# Designing a minibinder against a Chloroflexota antibiotic biosynthesis monooxygenase

Target, the monooxygenase from a Chloroflexota bacterium: METVAIVLSVGEDRVDEFEQGFREHELPVWQDLSGRGVLVRASLSRLAITFQRTPDATEYLVIAVFADSEGHHQHDSHPGFQAWNTLADAYQVREPLAFGGETILRVDA

Starting design, an 80-residue minibinder: SNLLGIEVDPDVAKAFFENPDLLHDLAKQAEARGSNEAYRRAIEILEKLLAHSPPFKGYAAASMRYRIQALIKKFEKQIQ

The site spans target strands carrying Val4, Ile6, Leu8 and Phe99, and helices carrying Glu26, Glu70, His72, His73, Asp76 and Phe81. The binder initially meets it with helix 4 (including Tyr59, Ser63, Tyr66 and Arg67), helix 2 (Pro20, Asp21 and His24) and the loop residue Phe56.

Structures and outcomes are computed rather than measured, with each effect judged by comparing predicted interfaces. Every round mutates the current lead, the best binder so far, and only improvements carry forward.

## Round 1: Tyr66Ile

Tyr66Ile produces essentially unaltered predicted binding, so the starting design remains the lead. The tyrosine hydrogen-bonds to target Glu2 and rests against Val4, His72, Phe99 and Gly100, whereas isoleucine touches Ile6, Ala98 and Phe99. Binder His24 and Arg65 also lose polar links to target Glu70 and Glu95, respectively. The new hydrophobic contacts may offset these losses.

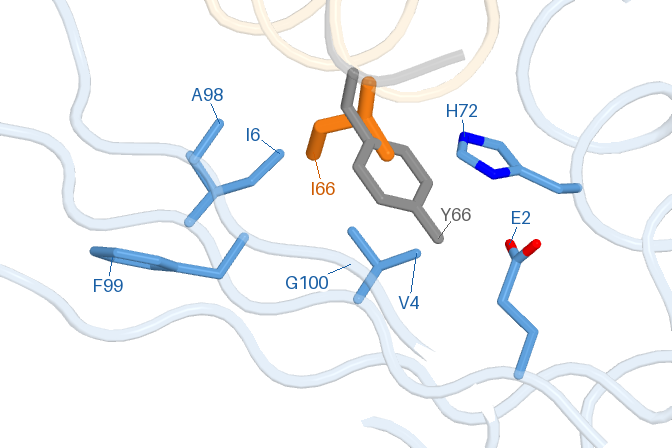
Tyr66Ile near target Glu2, Val4, Ala98 and Phe99, with the old side chain gray, the new one orange and target residues blue. Only one of the repeated predictions is pictured each time, with dashes for its possible hydrogen bonds; a bond that most other predictions lack is treated as absent in the text.

## Round 2: Pro20His

Pro20His gives a binder predicted to be looser than the current lead. In helix 2, proline sits against target Asp76 and Ser77, while histidine cannot be placed reliably. A compact residue may suit this spot, but the cause is uncertain.

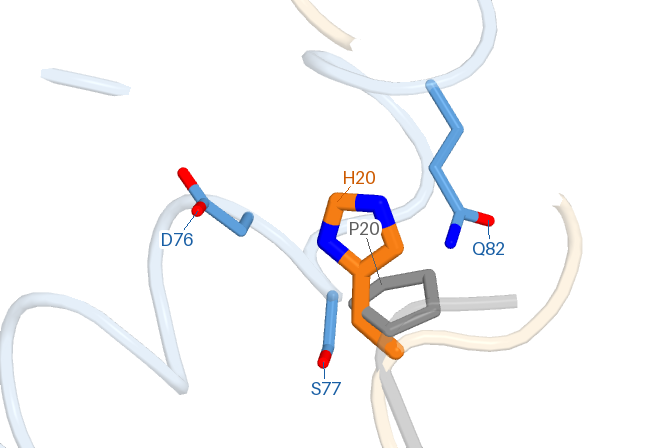
Pro20His with target Asp76, Ser77 and Gln82.

## Round 3: Tyr59Arg

The computed verdict on Tyr59Arg is improved binding, making this the current lead. Arginine keeps this helix 4 position in contact with target Ile6, Leu8 and Phe81, gives up Trp84, and replaces a hydrogen bond to Glu26 with a salt bridge. Its hydrocarbon stem and positive tip plausibly suit a greasy pocket containing an acid.

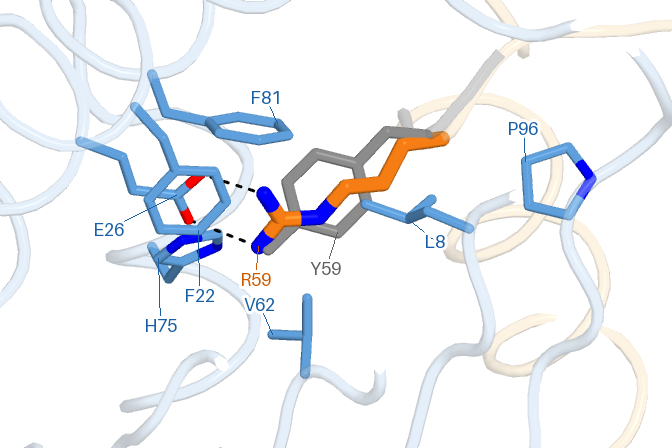
Tyr59Arg with target Leu8, Glu26, His75 and Phe81.

## Round 4: His24Asp

His24Asp leads to a large loss of predicted affinity. The histidine on helix 2 hydrogen-bonds to target Glu70 and leans on His73; the placement of aspartate is unresolved. Losing a hydrogen-bond donor and bringing negative charge toward that glutamate is a likely explanation.

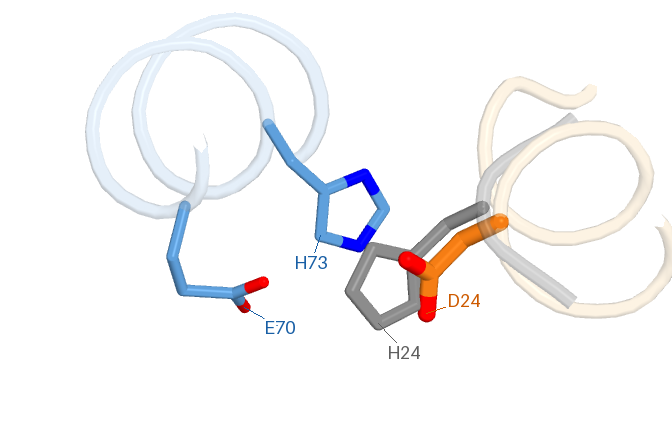
His24Asp with target Glu70 and His73.

## Round 5: Tyr66Ile

With Tyr66Ile, now alongside binder Arg59, predicted binding improves and the mutation is kept. Isoleucine gives up tyrosine's hydrogen bond to target Glu2 and its broad strand contact, settling against His72 and Ala98. Those contacts alone do not explain the gain. The same mutation is neutral in round 1, so its value appears to depend on binder position 59.

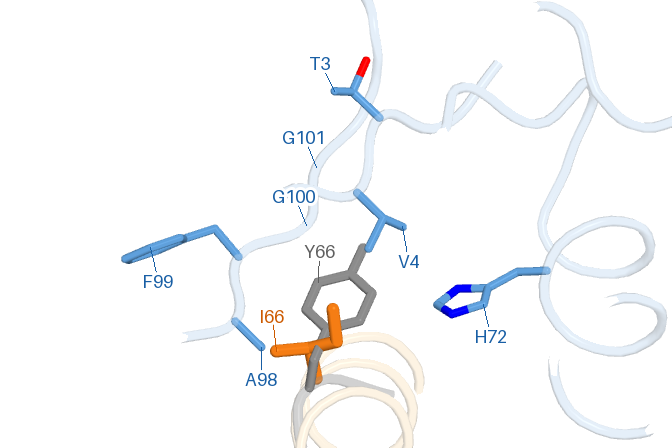
Tyr66Ile with target Val4, His72, Ala98 and Phe99.

## Round 6: Asp21Trp, Phe56Tyr, Ala60Arg

With Asp21Trp, Phe56Tyr and Ala60Arg in place, modelled binding is much weaker than for the current lead. Tryptophan lies against target His73 and Ser77, which aspartate only grazes, while tyrosine loosens the loop's contact with Glu95. Arginine hydrogen-bonds to the backbone of target Gln82 but loses alanine's contact with Phe81. Binder His24 also loses its bond to target Glu70. Added bulk may disturb the fit, though no single mutation can be blamed.

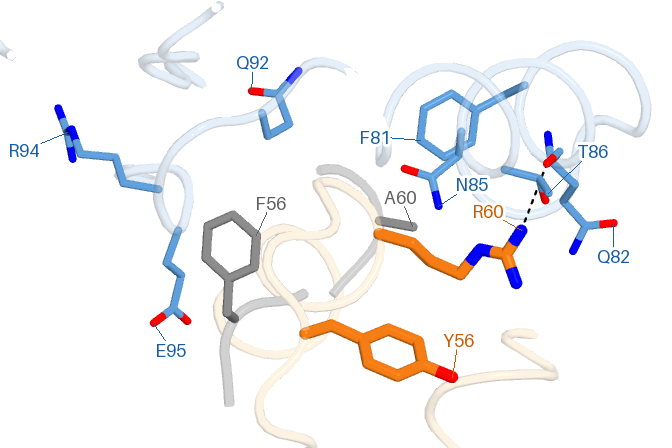
Ala60Arg and Phe56Tyr with target Phe81, Gln82, Asn85 and Glu95.

## Round 7: Asp21Glu, Ile66Met, Arg67Met

Asp21Glu, Ile66Met and Arg67Met together produce far weaker predicted binding. Binder position 21 stays peripheral, and Met66 trades target His72 for Phe99. Binder Met67 still touches target His72 and His73 but lacks arginine's hydrogen bond to His73 and salt bridge to Asp76. That polar loss is a plausible contributor, although binder Pro20 and Ala60 also lose some contact.

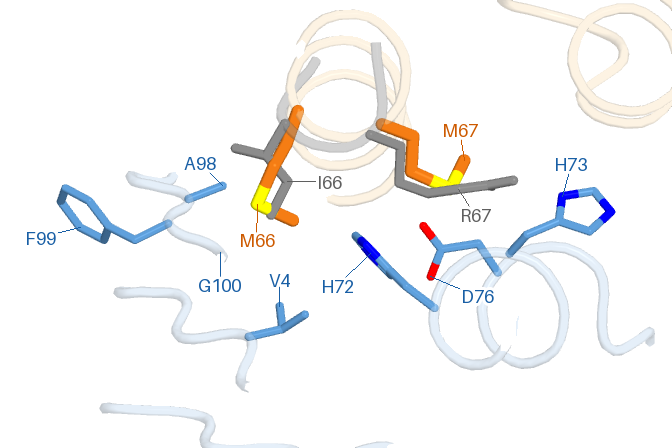
Ile66Met and Arg67Met with target His72, His73, Asp76 and Phe99.

## Round 8: Phe56Tyr, Arg59Tyr, Arg67Ile

Phe56Tyr, Arg59Tyr and Arg67Ile give a binder expected to be much looser than the current lead. Binder Tyr59 occupies the hydrophobic pocket without the salt bridge to target Glu26. Isoleucine retains only target His72, losing His73 and Asp76, and the loop tyrosine hardly reaches Glu95. Removing positive charge from helix 4 probably hurts against this acidic site, but the effects cannot be separated.

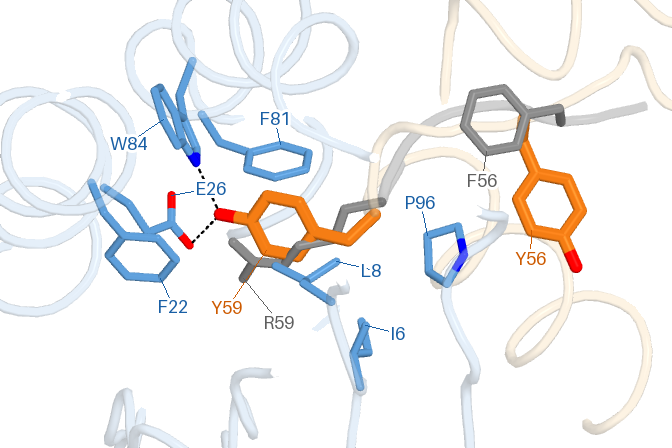
Arg59Tyr and Phe56Tyr with target Ile6, Leu8, Glu26, Phe81 and Trp84.

## Round 9: His24Asn, Phe56Thr, Gly58Arg

The verdict on His24Asn, Phe56Thr and Gly58Arg is reduced predicted binding. In the loop, threonine replaces phenylalanine's packing against target Glu95 with a backbone hydrogen bond, and arginine forms a salt bridge to Asp89, which glycine only skims. Binder Lys57 also engages target Gln92 through Arg94. However, asparagine lacks histidine's bond to target Glu70, and binder Arg67 loses its bridge to target Asp76. These losses may outweigh the loop's gains.

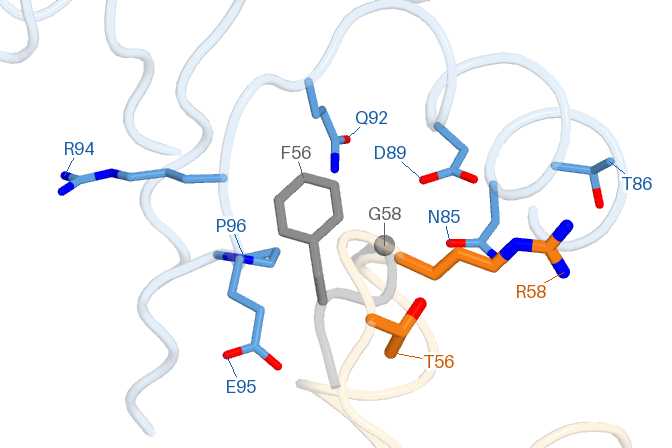
Gly58Arg and Phe56Thr with target Asn85, Asp89 and Glu95.

## Round 10: Gly34Ala, Met64Leu, Ile66Tyr

With Gly34Ala, Met64Leu and Ile66Tyr, predicted binding weakens. Binder positions 34 (loop) and 64 (helix 4) make no lasting target contact before or after. Tyrosine recovers its hydrogen bond to target Glu2 and its wider strand contact. The decline agrees with round 5's preference for isoleucine, though the other mutations could contribute.

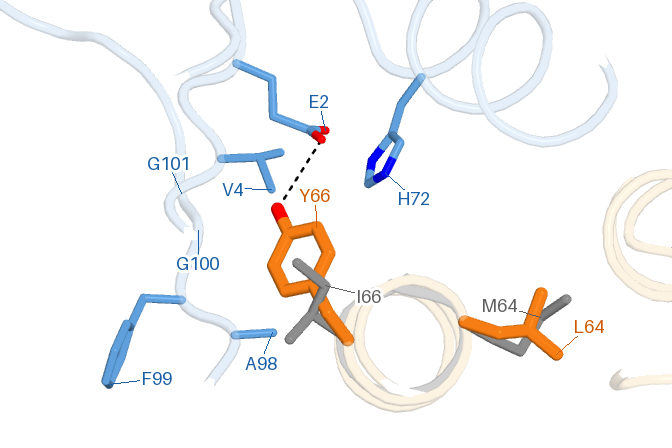
Ile66Tyr and Met64Leu with target Glu2, Val4, His72 and Phe99.

## Round 11: Phe56Trp, Ser63Asn, Ile66Leu

Phe56Trp, Ser63Asn and Ile66Leu bring a large drop in predicted affinity. Serine on helix 4 hydrogen-bonds to target His72 and Asp76, whereas asparagine makes only glancing contact. Leucine shifts from target His72 toward Val4, Phe99 and Gly100, and tryptophan scarcely meets Glu95. Binder Arg67 also lets go of target His73. Serine's small hydroxyl side chain may be hard to replace, but it is not tested alone.

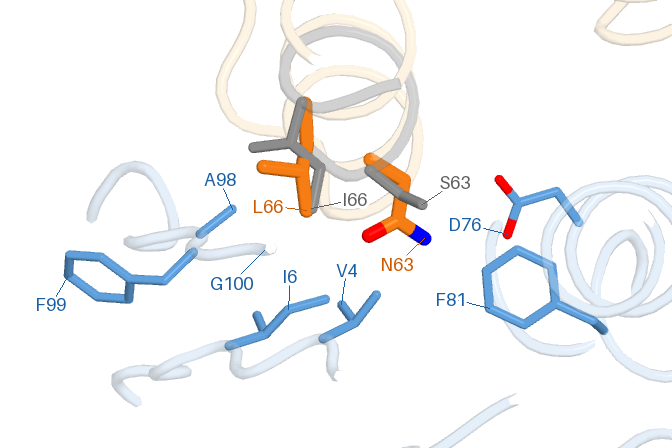
Ile66Leu and Ser63Asn with target Val4, Asp76, Phe81 and Phe99.

## Round 12: Phe56Leu, Lys57Asn, Ile66His

With Phe56Leu, Lys57Asn and Ile66His in place, computed binding is far weaker than for the current lead. Beforehand, phenylalanine rests on target Glu95, lysine brushes the same target loop, and isoleucine meets His72 and Ala98. None of the replacements has a dependable modelled position, so contacts cannot explain the result.

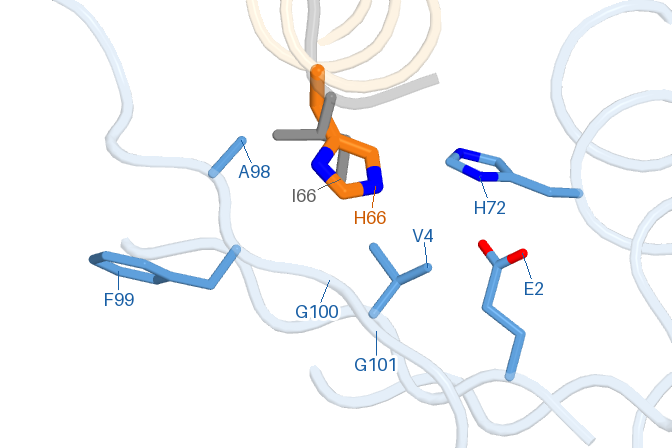
Ile66His with target Glu2, Val4, His72 and Ala98.

## Round 13: Arg67Leu

Arg67Leu produces weaker predicted binding. Leucine lies against target Ser69, His72 and His73 but forfeits the hydrogen bond to His73 and the salt bridge to Asp76. Gains elsewhere, including a bridge from binder Lys77 to target Glu102, do not compensate. This single mutation suggests that hydrophobic contact alone is insufficient here.

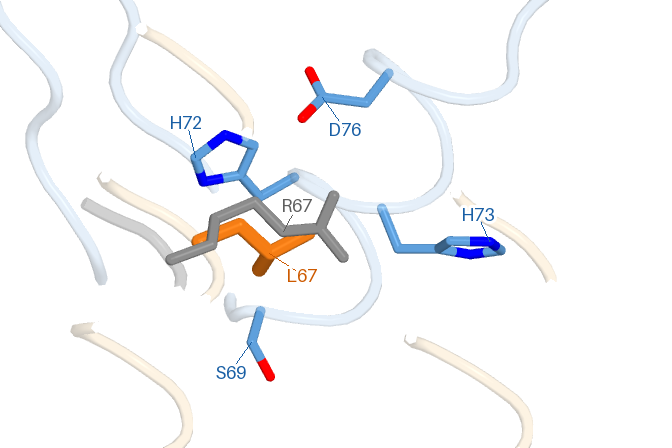
Arg67Leu with target Ser69, His72, His73 and Asp76.

## Round 14: Glu18Ser, Arg33Glu, Pro54Gly

Glu18Ser, Arg33Glu and Pro54Gly give a binder predicted to be tighter than the current lead, which it replaces. These positions, in helix 1, helix 2 and a loop, have no persistent target contact in either design.

The interface nevertheless shifts. Binder Lys57 and the Gly58 backbone engage target Glu95, and the binder's Arg59 makes a backbone hydrogen bond to target Asp89. Binder Phe56 and Ala60 release target Glu95 and Asn85, respectively. Glycine's flexibility may let the loop resettle, but the credit belongs to the set.

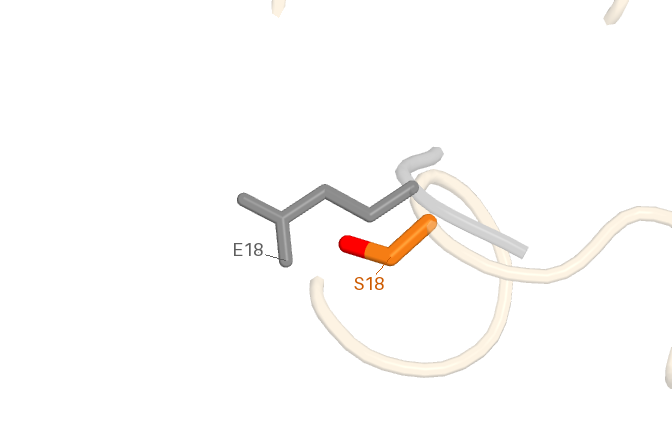
Glu18Ser, with no target residue near enough to be drawn.

## Round 15: Leu46Ala

The modelled verdict on Leu46Ala is improved binding, and it joins the current lead. Neither side chain at this helix 3 position holds onto the target. Elsewhere, binder His24 gains a hydrogen bond to target His73 and binder Ile66 gains contact with target His72, while binder Arg59 leaves target Ile6. An indirect effect through the binder's own helix packing is plausible.

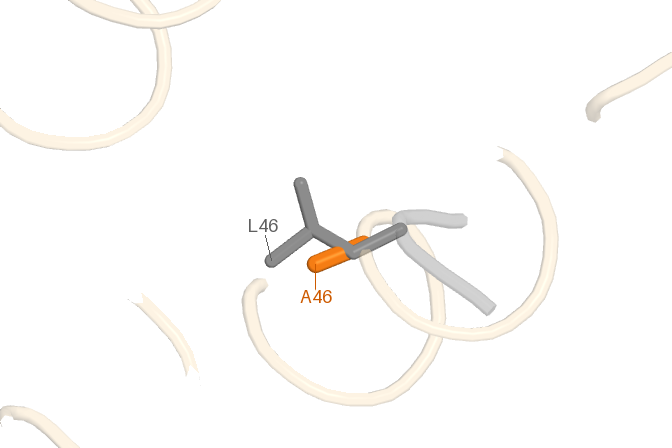
Leu46Ala, with no target residue within drawing range.

## Round 16: Arg67Glu

Arg67Glu leads to a loss of predicted affinity and is not kept. In the current lead, arginine simply rests against target His72 and His73. Glutamate hydrogen-bonds to target His72 but brings negative charge near Glu2, probably causing repulsion. Binder His24 also loses its bond to target His73, and binder Pro20 its contact with target Ser77.

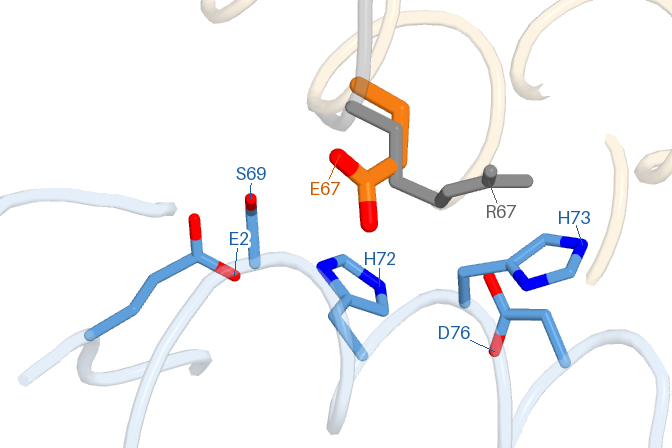
Arg67Glu with target Glu2, His72, His73 and Asp76.

## The final design

The best design comes from round 15 and carries Glu18Ser, Arg33Glu, Leu46Ala, Pro54Gly, Tyr59Arg and Tyr66Ile. Its predicted binding is far better than the starting design's, and its interface is modelled with confidence.

Final sequence: SNLLGIEVDPDVAKAFFSNPDLLHDLAKQAEAEGSNEAYRRAIEIAEKLLAHSGPFKGRAAASMRIRIQALIKKFEKQIQ

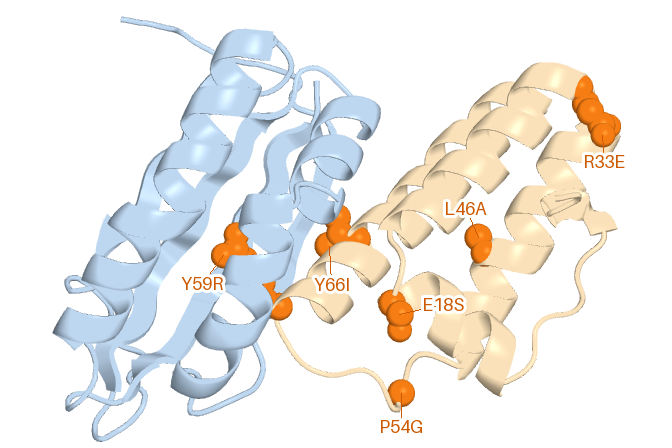
The final complex, with the target pale blue, the binder pale orange and side chains that differ from the start as orange spheres.

## What this target wants from a binder

On binder helix 4, the predictions favor arginine at 59, reaching past target Leu8 and Phe81 to Glu26. Alongside it, they prefer isoleucine to tyrosine at 66, against target His72 and Ala98 through Gly100. They also support keeping serine at 63, bonded to target His72 and Asp76, and arginine at 67, although its salt bridge is absent from the final model.

On helix 2, they favor proline at 20 and histidine at 24, the latter bonding to target Glu70 and His73. The binder loop meets target Glu95 through positions 57 and 58, and mutations away from the interface can help too.

The predictions disfavor acids at binder positions 24 and 67, histidine at 20, and purely hydrophobic replacements at 67. Combinations that add bulk or contacts while sacrificing polar links to target Glu26, Glu70 or Asp76 also fare poorly.